Side-chain edits in a nanobody against a HicA family toxin

The target was a bacterial addiction module toxin of the HicA family.

Target sequence: MLAISPLNCLPENTPSPTAFTADGYSFTPELIRLLREAGCKFERPGKGDHDIWFSPITGVRFPVDHKIKSRHTANAVLKQAGLPKGF

Starting nanobody, numbered sequentially like the target: QVKLQQSGGGLVQPGGSLRLSCAASESIYSSDVLGWYRQAPGNQRELVATILSSGTALYADSVKGRFTISRDNAKNTVYLQMNNLEPGDTAVYYCNLLRELGYGNYRNYWGQGTQVTVSS

Here is the predicted structure of the unmutated complex.
């Protein structure tokens, strides 16, 4: 398991592979794929554990958590982007 | 400038079917995002179905299993097949094409709208 402490905003180790962490599955990679296919774009890092994205469908900026564990949360992000459920 | 010309609406009884068509004046790019929206009186316009740039189709829960969005690139046309229609499907339906113009800019193109009425 690769762990990052709250103070590990500084890069100090080799980039991790895409393997699962001890806390398991995330909807975020597939969500990002759907967002990109819809024309949405990463805009900037957010505070904490999320990034800020933009939807050209709605003209709205919205947060995308780095590790989404809930189908409902992933679908809520799609809704903010102006998209139907995808999960 | 893409122009979208819609056809195929009308009156239908509950349980019936309609196929909406949306013809583009220019080629539809594989990267274009295609959609069908609807708006009933007094309601906000809602996304009904979309084809993403990958070809993945997504549907509003209210129409899953009954509606199918498709495209025919040779005819520059987008379709919405609507089966088992219900009175709640009554609305003006609009097709939409979202195109990336470069440098992060996008353009939405809208059809003129077509009325679908499902009367009991």
């Amino acid at each position: 398991m690769l762990a990052i402490s709250p103070l590990n905003c500084l890069p100090e180790n080799t980039p991790s592979p895409t393997a699962f962490t001890a806390d398991g599955y995330s909807f975020t990679p597939e969500l990002i794929r759907l967002l990109r296919e819809a024309g949405c774009k990463f805009e900037r890092p957010g505070k904490g554990d999320h990034d800020i994205w933009f939807s050209p469908i709605t003209g709205v900026r919205f947060p995308v958590d780095h590790k989404i564990k809930s189908r409902h949360t992933a679908n809520a992000v799609l809704k903010q982007a102006g998209l139907p459920k995808g999960f | 400038q893409v122009k979208l010309q819609q056809s195929g609406g009308g009156l239908v009884q509950p349980g019936g079917s309609l196929r909406l068509s949306c013809a583009a004046s220019e080629s539809i790019y594989s990267s274009d995002v295609l959609g069908w929206y609807r708006q009933a009186p007094g309601n906000q316009r809602e996304l009904v179905a979309t084809i993403l740039s990958s070809g993945t189709a997504l549907y509003a829960d209210s129409v899953k299993g009954r509606f199918t969005i498709s495209r025919d690139n040779a005819k520059n046309t987008v379709y919405l097949q609507m089966n088992n229609l219900e009175p709640g499907d009554t609305a003006v339906y609009y097709c939409n094409l979202l195109r990336e113009l470069g440098y992060g800019n996008y353009r939405n193109y809208w059809g003129q709208g077509t009325q679908v009425t499902v009367s009991s």

Nothing was measured in the laboratory: all structures were predicted, and every outcome was judged by computation.

1. The first design combined S53H, L58M and G104D, and was disfavored by the calculation relative to the starting nanobody, which remained the incumbent. In CDR2, Met58 kept leucine's contact with target Pro84 and reached Leu34, while His53 hydrogen-bonded to the backbone of target Arg36 and Glu37. In CDR3, Asp104 formed a salt bridge with target Lys41, but Tyr106 left target Gly39. No single edit could be blamed.

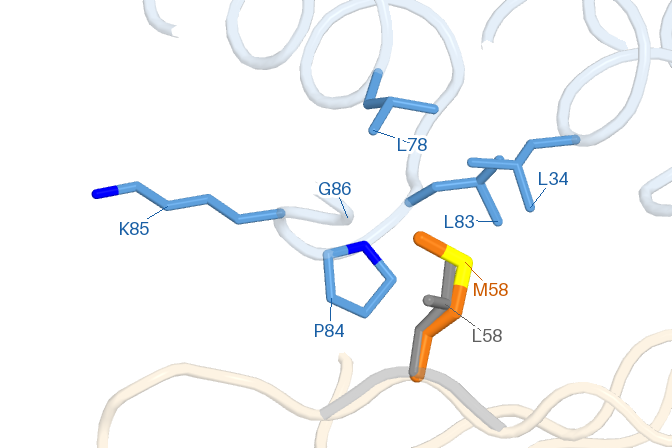
L58M near target Leu34, Leu83 and Pro84, with the old side chain gray, the new one orange and target residues blue. Each close-up shows one of several predicted models, with close polar atoms joined by dashes; the text follows the consensus of the predictions, so the two can differ.

2. The calculation favored D32Y, in CDR1, and this design became the incumbent. Neither aspartate nor tyrosine touched the target steadily. Elsewhere, binder Leu98 gained packing against target Ile57, while Ser53 lost its backbone-to-backbone bond with target Glu37 and Tyr106 left target Gly39. These mixed shifts did not clearly explain the gain.

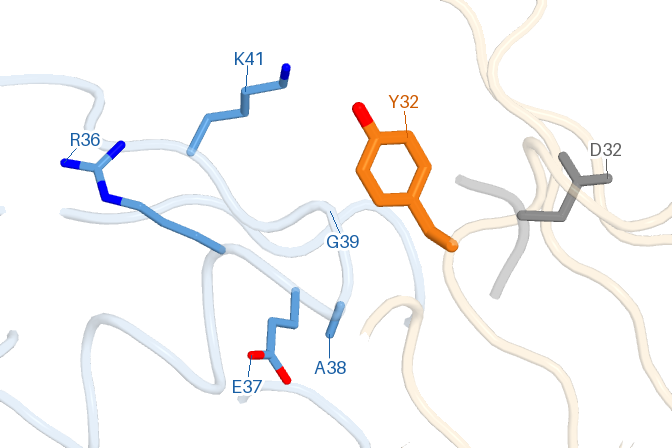
D32Y near target Glu37, Ala38 and Gly39.

3. Together, Y32F, L52E and S54K were strongly disfavored. The complex could not be modelled reliably. In the incumbent, Leu52 lay against target Leu34, Glu37 and Ala38, and Ser54 hydrogen-bonded to Glu37. Placing a carboxylate on this largely nonpolar helix surface, beside another glutamate, was a plausible but unisolated cause.

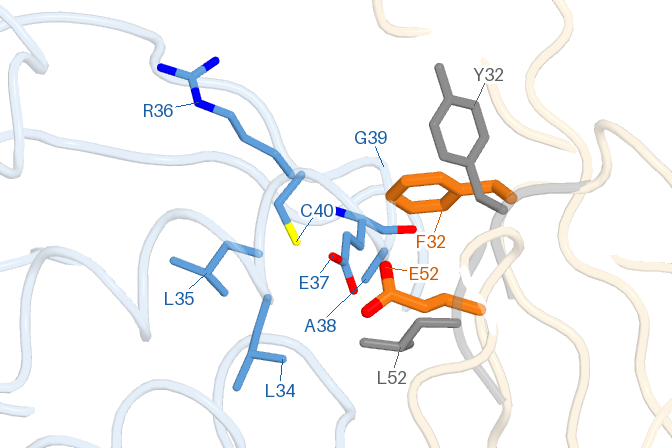
L52E and Y32F laid onto the earlier pose, near target Leu34, Glu37 and Ala38.

4. L58G alone was heavily disfavored, and left the binding arrangement uncertain. Binder Leu58 had rested on target Pro84. Glycine offers no side chain to cover the proline ring and also loosens the backbone, either of which could account for the loss.

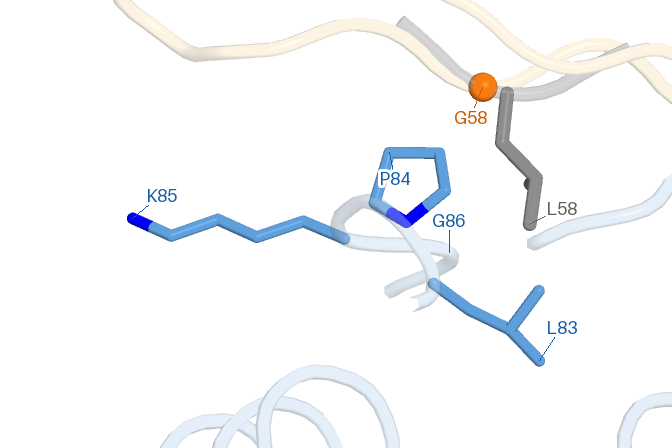
L58G beside target Leu83, Pro84 and Lys85.

5. A design pairing Y32K with T50Y was also strongly disfavored. Lys32 reached target Gly39, where tyrosine had made no lasting contact. In CDR2, Tyr50 extended threonine's contact with target Pro84 to Leu83. The aromatic ring may have crowded this loop, although the new charge at binder position 32 could also have contributed.

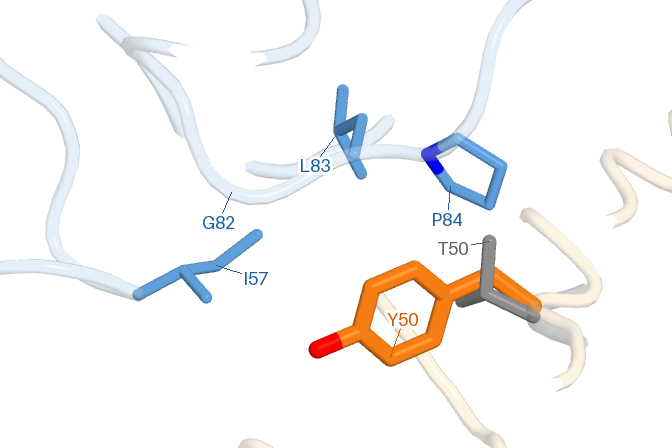
T50Y beside target Leu83 and Pro84.

6. The calculation strongly disfavored the CDR3 edits L98F, E100D and N108V. No dependable model of the complex emerged. Leu98 had packed against target Pro56 and Ile57, whereas Glu100 and Asn108 only grazed target Lys41 and Pro56, respectively. Leu98 thus had the most contact to lose, but its replacement was not tested alone.

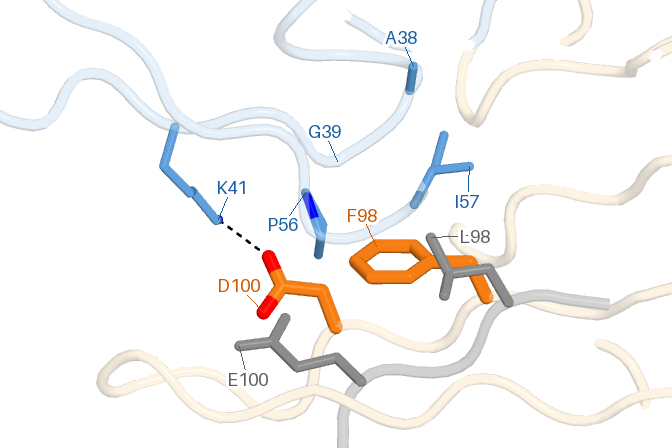
L98F and E100D near target Lys41, Pro56 and Ile57.

7. S53H, Y59V and Y106V were jointly disfavored by a wide margin. His53 lost serine's hydrogen bond to the backbone of target Glu37, and binder Leu52 slipped off target Leu34. Position 59 stayed peripheral. Val106 still met target Pro56, but lacked the aromatic face that suits a proline ring, which may have added to the loss.

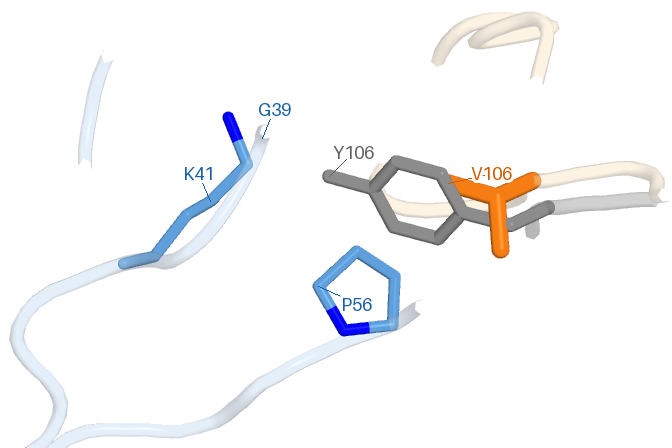
Y106V near target Gly39, Lys41 and Pro56.

8. On its own, T50M was disfavored. Methionine touched target Ile57 and Leu83 as well as threonine's partner, Pro84. Binder Ser53 and Tyr106 recovered the contacts lost in design 2, but Leu98 lost target Ile57. Taken with design 5, this suggested that a large residue at position 50 disturbs neighboring packing despite reaching more of the target.

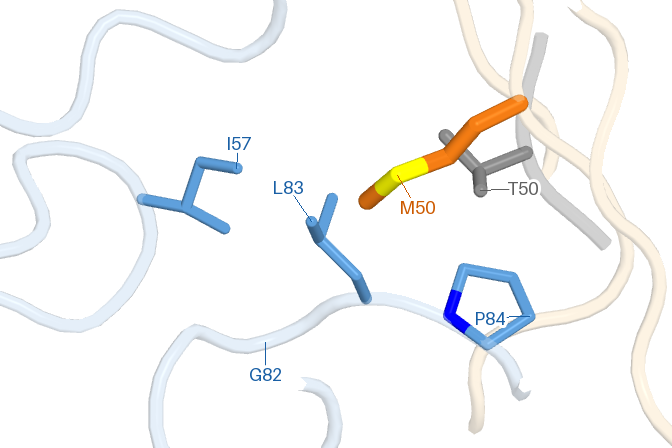
T50M beside target Ile57, Leu83 and Pro84.

9. The combination of V33I, S54L and N108H was favored, and was carried forward as the incumbent. Ile33 kept valine's contact with target Ala38. Leu54 replaced serine's side-chain hydrogen bond to target Glu37 with a backbone one. Binder Ser53, Gly55 and Thr56 also gained backbone bonds to that residue, although Leu52 left target Leu34. His108 packed on target Ile57 and bonded to its backbone, where asparagine had only brushed Pro56. Both the CDR2 network and the histidine could have helped.

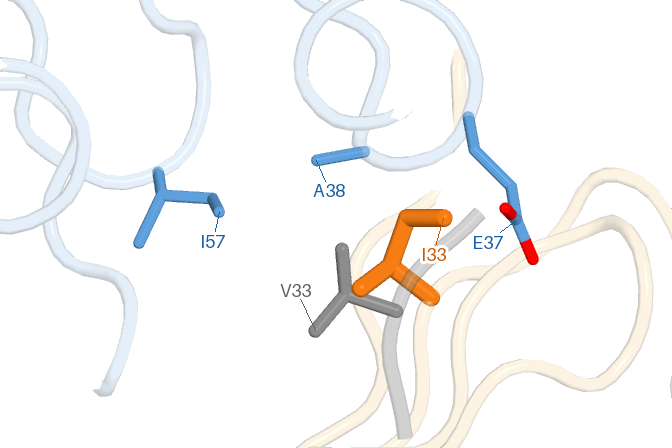
V33I near target Glu37, Ala38 and Ile57.

10. Y106W was neither favored nor disfavored, so the incumbent stood. Tryptophan retained tyrosine's packing on target Pro56 and extended to Gly39. The site apparently accommodated a larger aromatic ring without rewarding it.

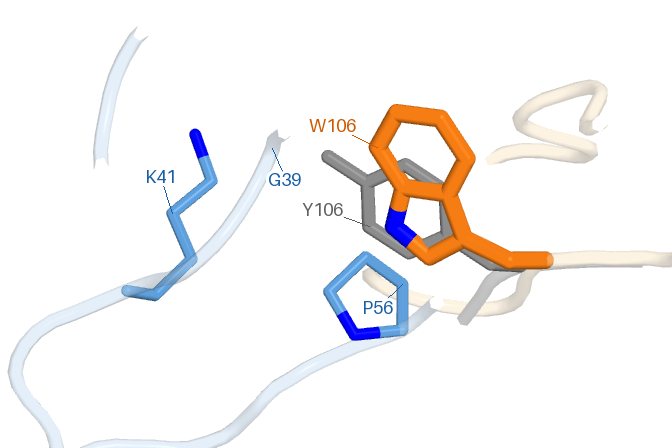
Y106W near target Gly39 and Pro56.

11. The calculation was essentially indifferent to S53K with L54Y, and the pair was not kept. Lys53 traded serine's side-chain hydrogen bond for packing against target Glu37, while Tyr54 packed there as leucine had. Both retained their backbone bonds to Glu37, which may explain why such different side chains were tolerated.

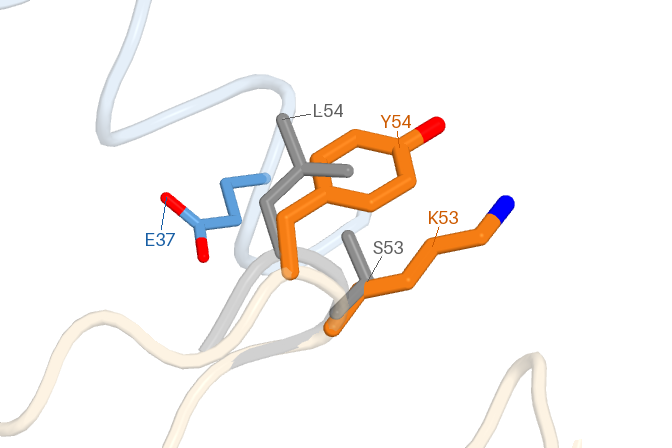
L54Y and S53K beside target Glu37.

12. T56A with G104N was disfavored. Binder Thr56 had packed on target Leu34 and bonded to Glu37 through both side chain and backbone. Alanine scarcely reached either, and Leu54 and Gly55 lost their backbone bonds to Glu37 too. Asn104 merely grazed target Lys41, which gained a salt bridge with binder Glu100. The loss of the CDR2 network seemed the likelier cause.

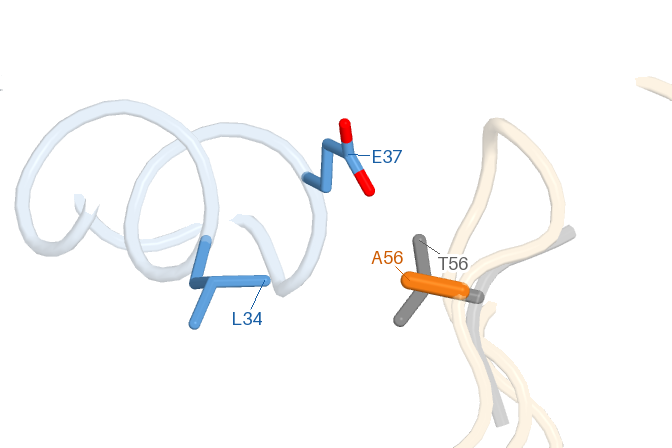
T56A beside target Leu34 and Glu37.

13. The calculation also disfavored the design carrying S53G, Y59F and Y106F. Gly53 gave up serine's hydrogen bonds to target Glu37, and Phe59 remained marginal. Phe106 kept target Pro56 and added Phe54, while binder Leu58 gained target Leu83. The extra packing apparently failed to offset the weakened hold on Glu37.

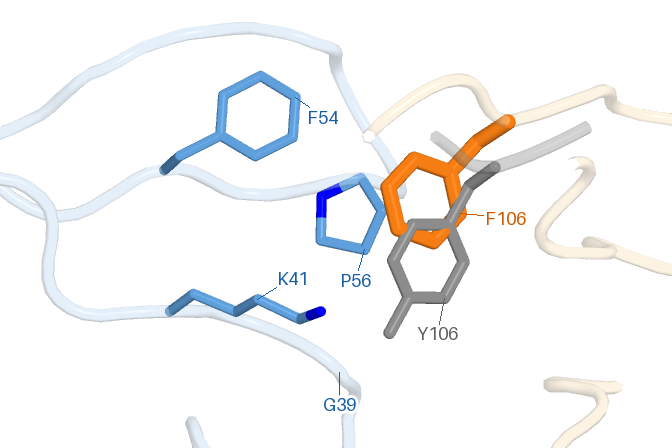
Y106F near target Phe54 and Pro56.

14. L54I and G104P together were strongly disfavored. Ile54 still packed on target Glu37, but the backbone bonds from binder positions 54 to 56 disappeared. Pro104 made only glancing contact with target Phe54, while binder Tyr103 gained target Lys41, Glu43 and Phe54. Isoleucine's branching near the backbone may have distorted CDR2, or proline may have redirected CDR3.

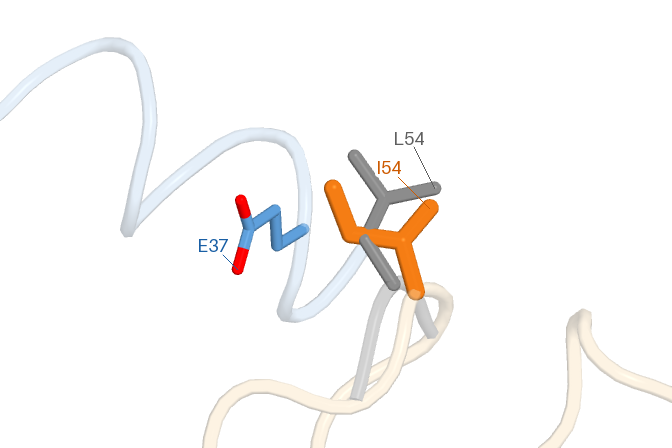
L54I beside target Glu37.

15. Although each was hydrophobic, I33V, L52M and L98F were strongly disfavored as a set. Val33 still touched target Ala38, Met52 added Leu83 to Glu37 and Ala38, and Phe98 kept Pro56 and Ile57. These contacts did not explain the result. L98F had also appeared in design 6, which cast suspicion on it without proving it responsible.

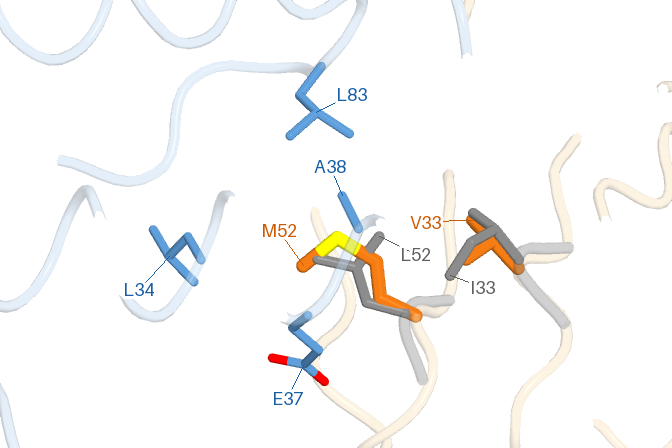
L52M and I33V near target Glu37, Ala38 and Leu83.

16. S53K with A57I was favored, and this design replaced the incumbent. Lys53 packed on target Glu37 and kept the backbone-to-backbone bond, while losing serine's side-chain bond. Binder Ile57, like alanine before it, had no steady target contact. Tyr106 regained target Gly39 and His108 added a bond to the backbone of target Pro56, whereas Thr50 left target Pro84 and Gly55 lost its bond to Glu37. Since S53K had brought no gain alongside L54Y, an indirect effect of A57I was possible.

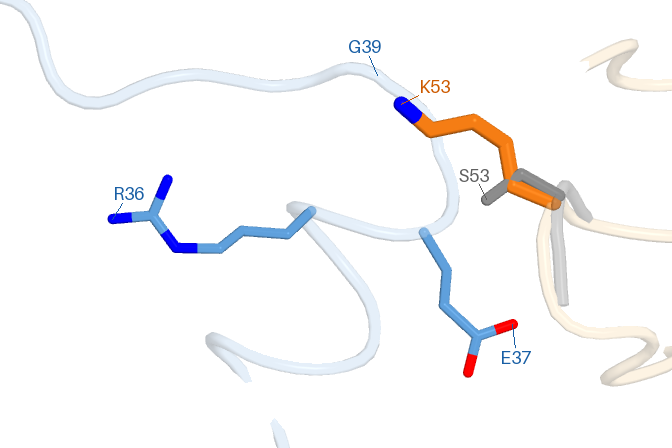
S53K near target Arg36, Glu37 and Gly39.

Design 16 was the best overall, carrying D32Y, V33I, S53K, S54L, A57I and N108H. The calculation favored it greatly over the starting nanobody, and its interface was predicted with confidence.

Final sequence: QVKLQQSGGGLVQPGGSLRLSCAASESIYSSYILGWYRQAPGNQRELVATILKLGTILYADSVKGRFTISRDNAKNTVYLQMNNLEPGDTAVYYCNLLRELGYGNYRHYWGQGTQVTVSS

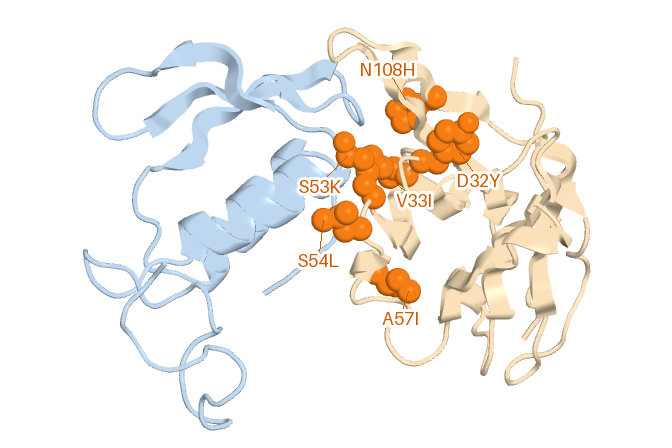
The final complex, with the target pale blue, the binder pale orange and side chains that differ from the start as orange spheres.

The predictions favored a binder that engaged three patches. At the target helix, Glu37 was best held by the backbone of binder residues 53 and 54 and the hydroxyl of Thr56, with aliphatic Ile33 and Leu52 covering Ala38. On the target loop from Leu83 to Lys85, the favored designs kept Leu58 and framework Leu47 for packing, Asp61 for a salt bridge to Lys85, and a small residue at position 50; Leu47 and Asp61 were never varied. Target Pro56 and Ile57 suited Leu98, an aromatic residue at 106, and a histidine at 108 able to bond to their backbone. Away from direct contact, tyrosine was preferred to aspartate at binder position 32.

The clearest changes to avoid were removing the Leu58 side chain and enlarging Thr50. Evidence from combined edits also argued against an acidic residue at 52, phenylalanine at 98, and disruption of the CDR2 bonds to target Glu37. New contacts with target Lys41 appeared only in disfavored designs, and touching more of the target did not by itself improve predicted binding.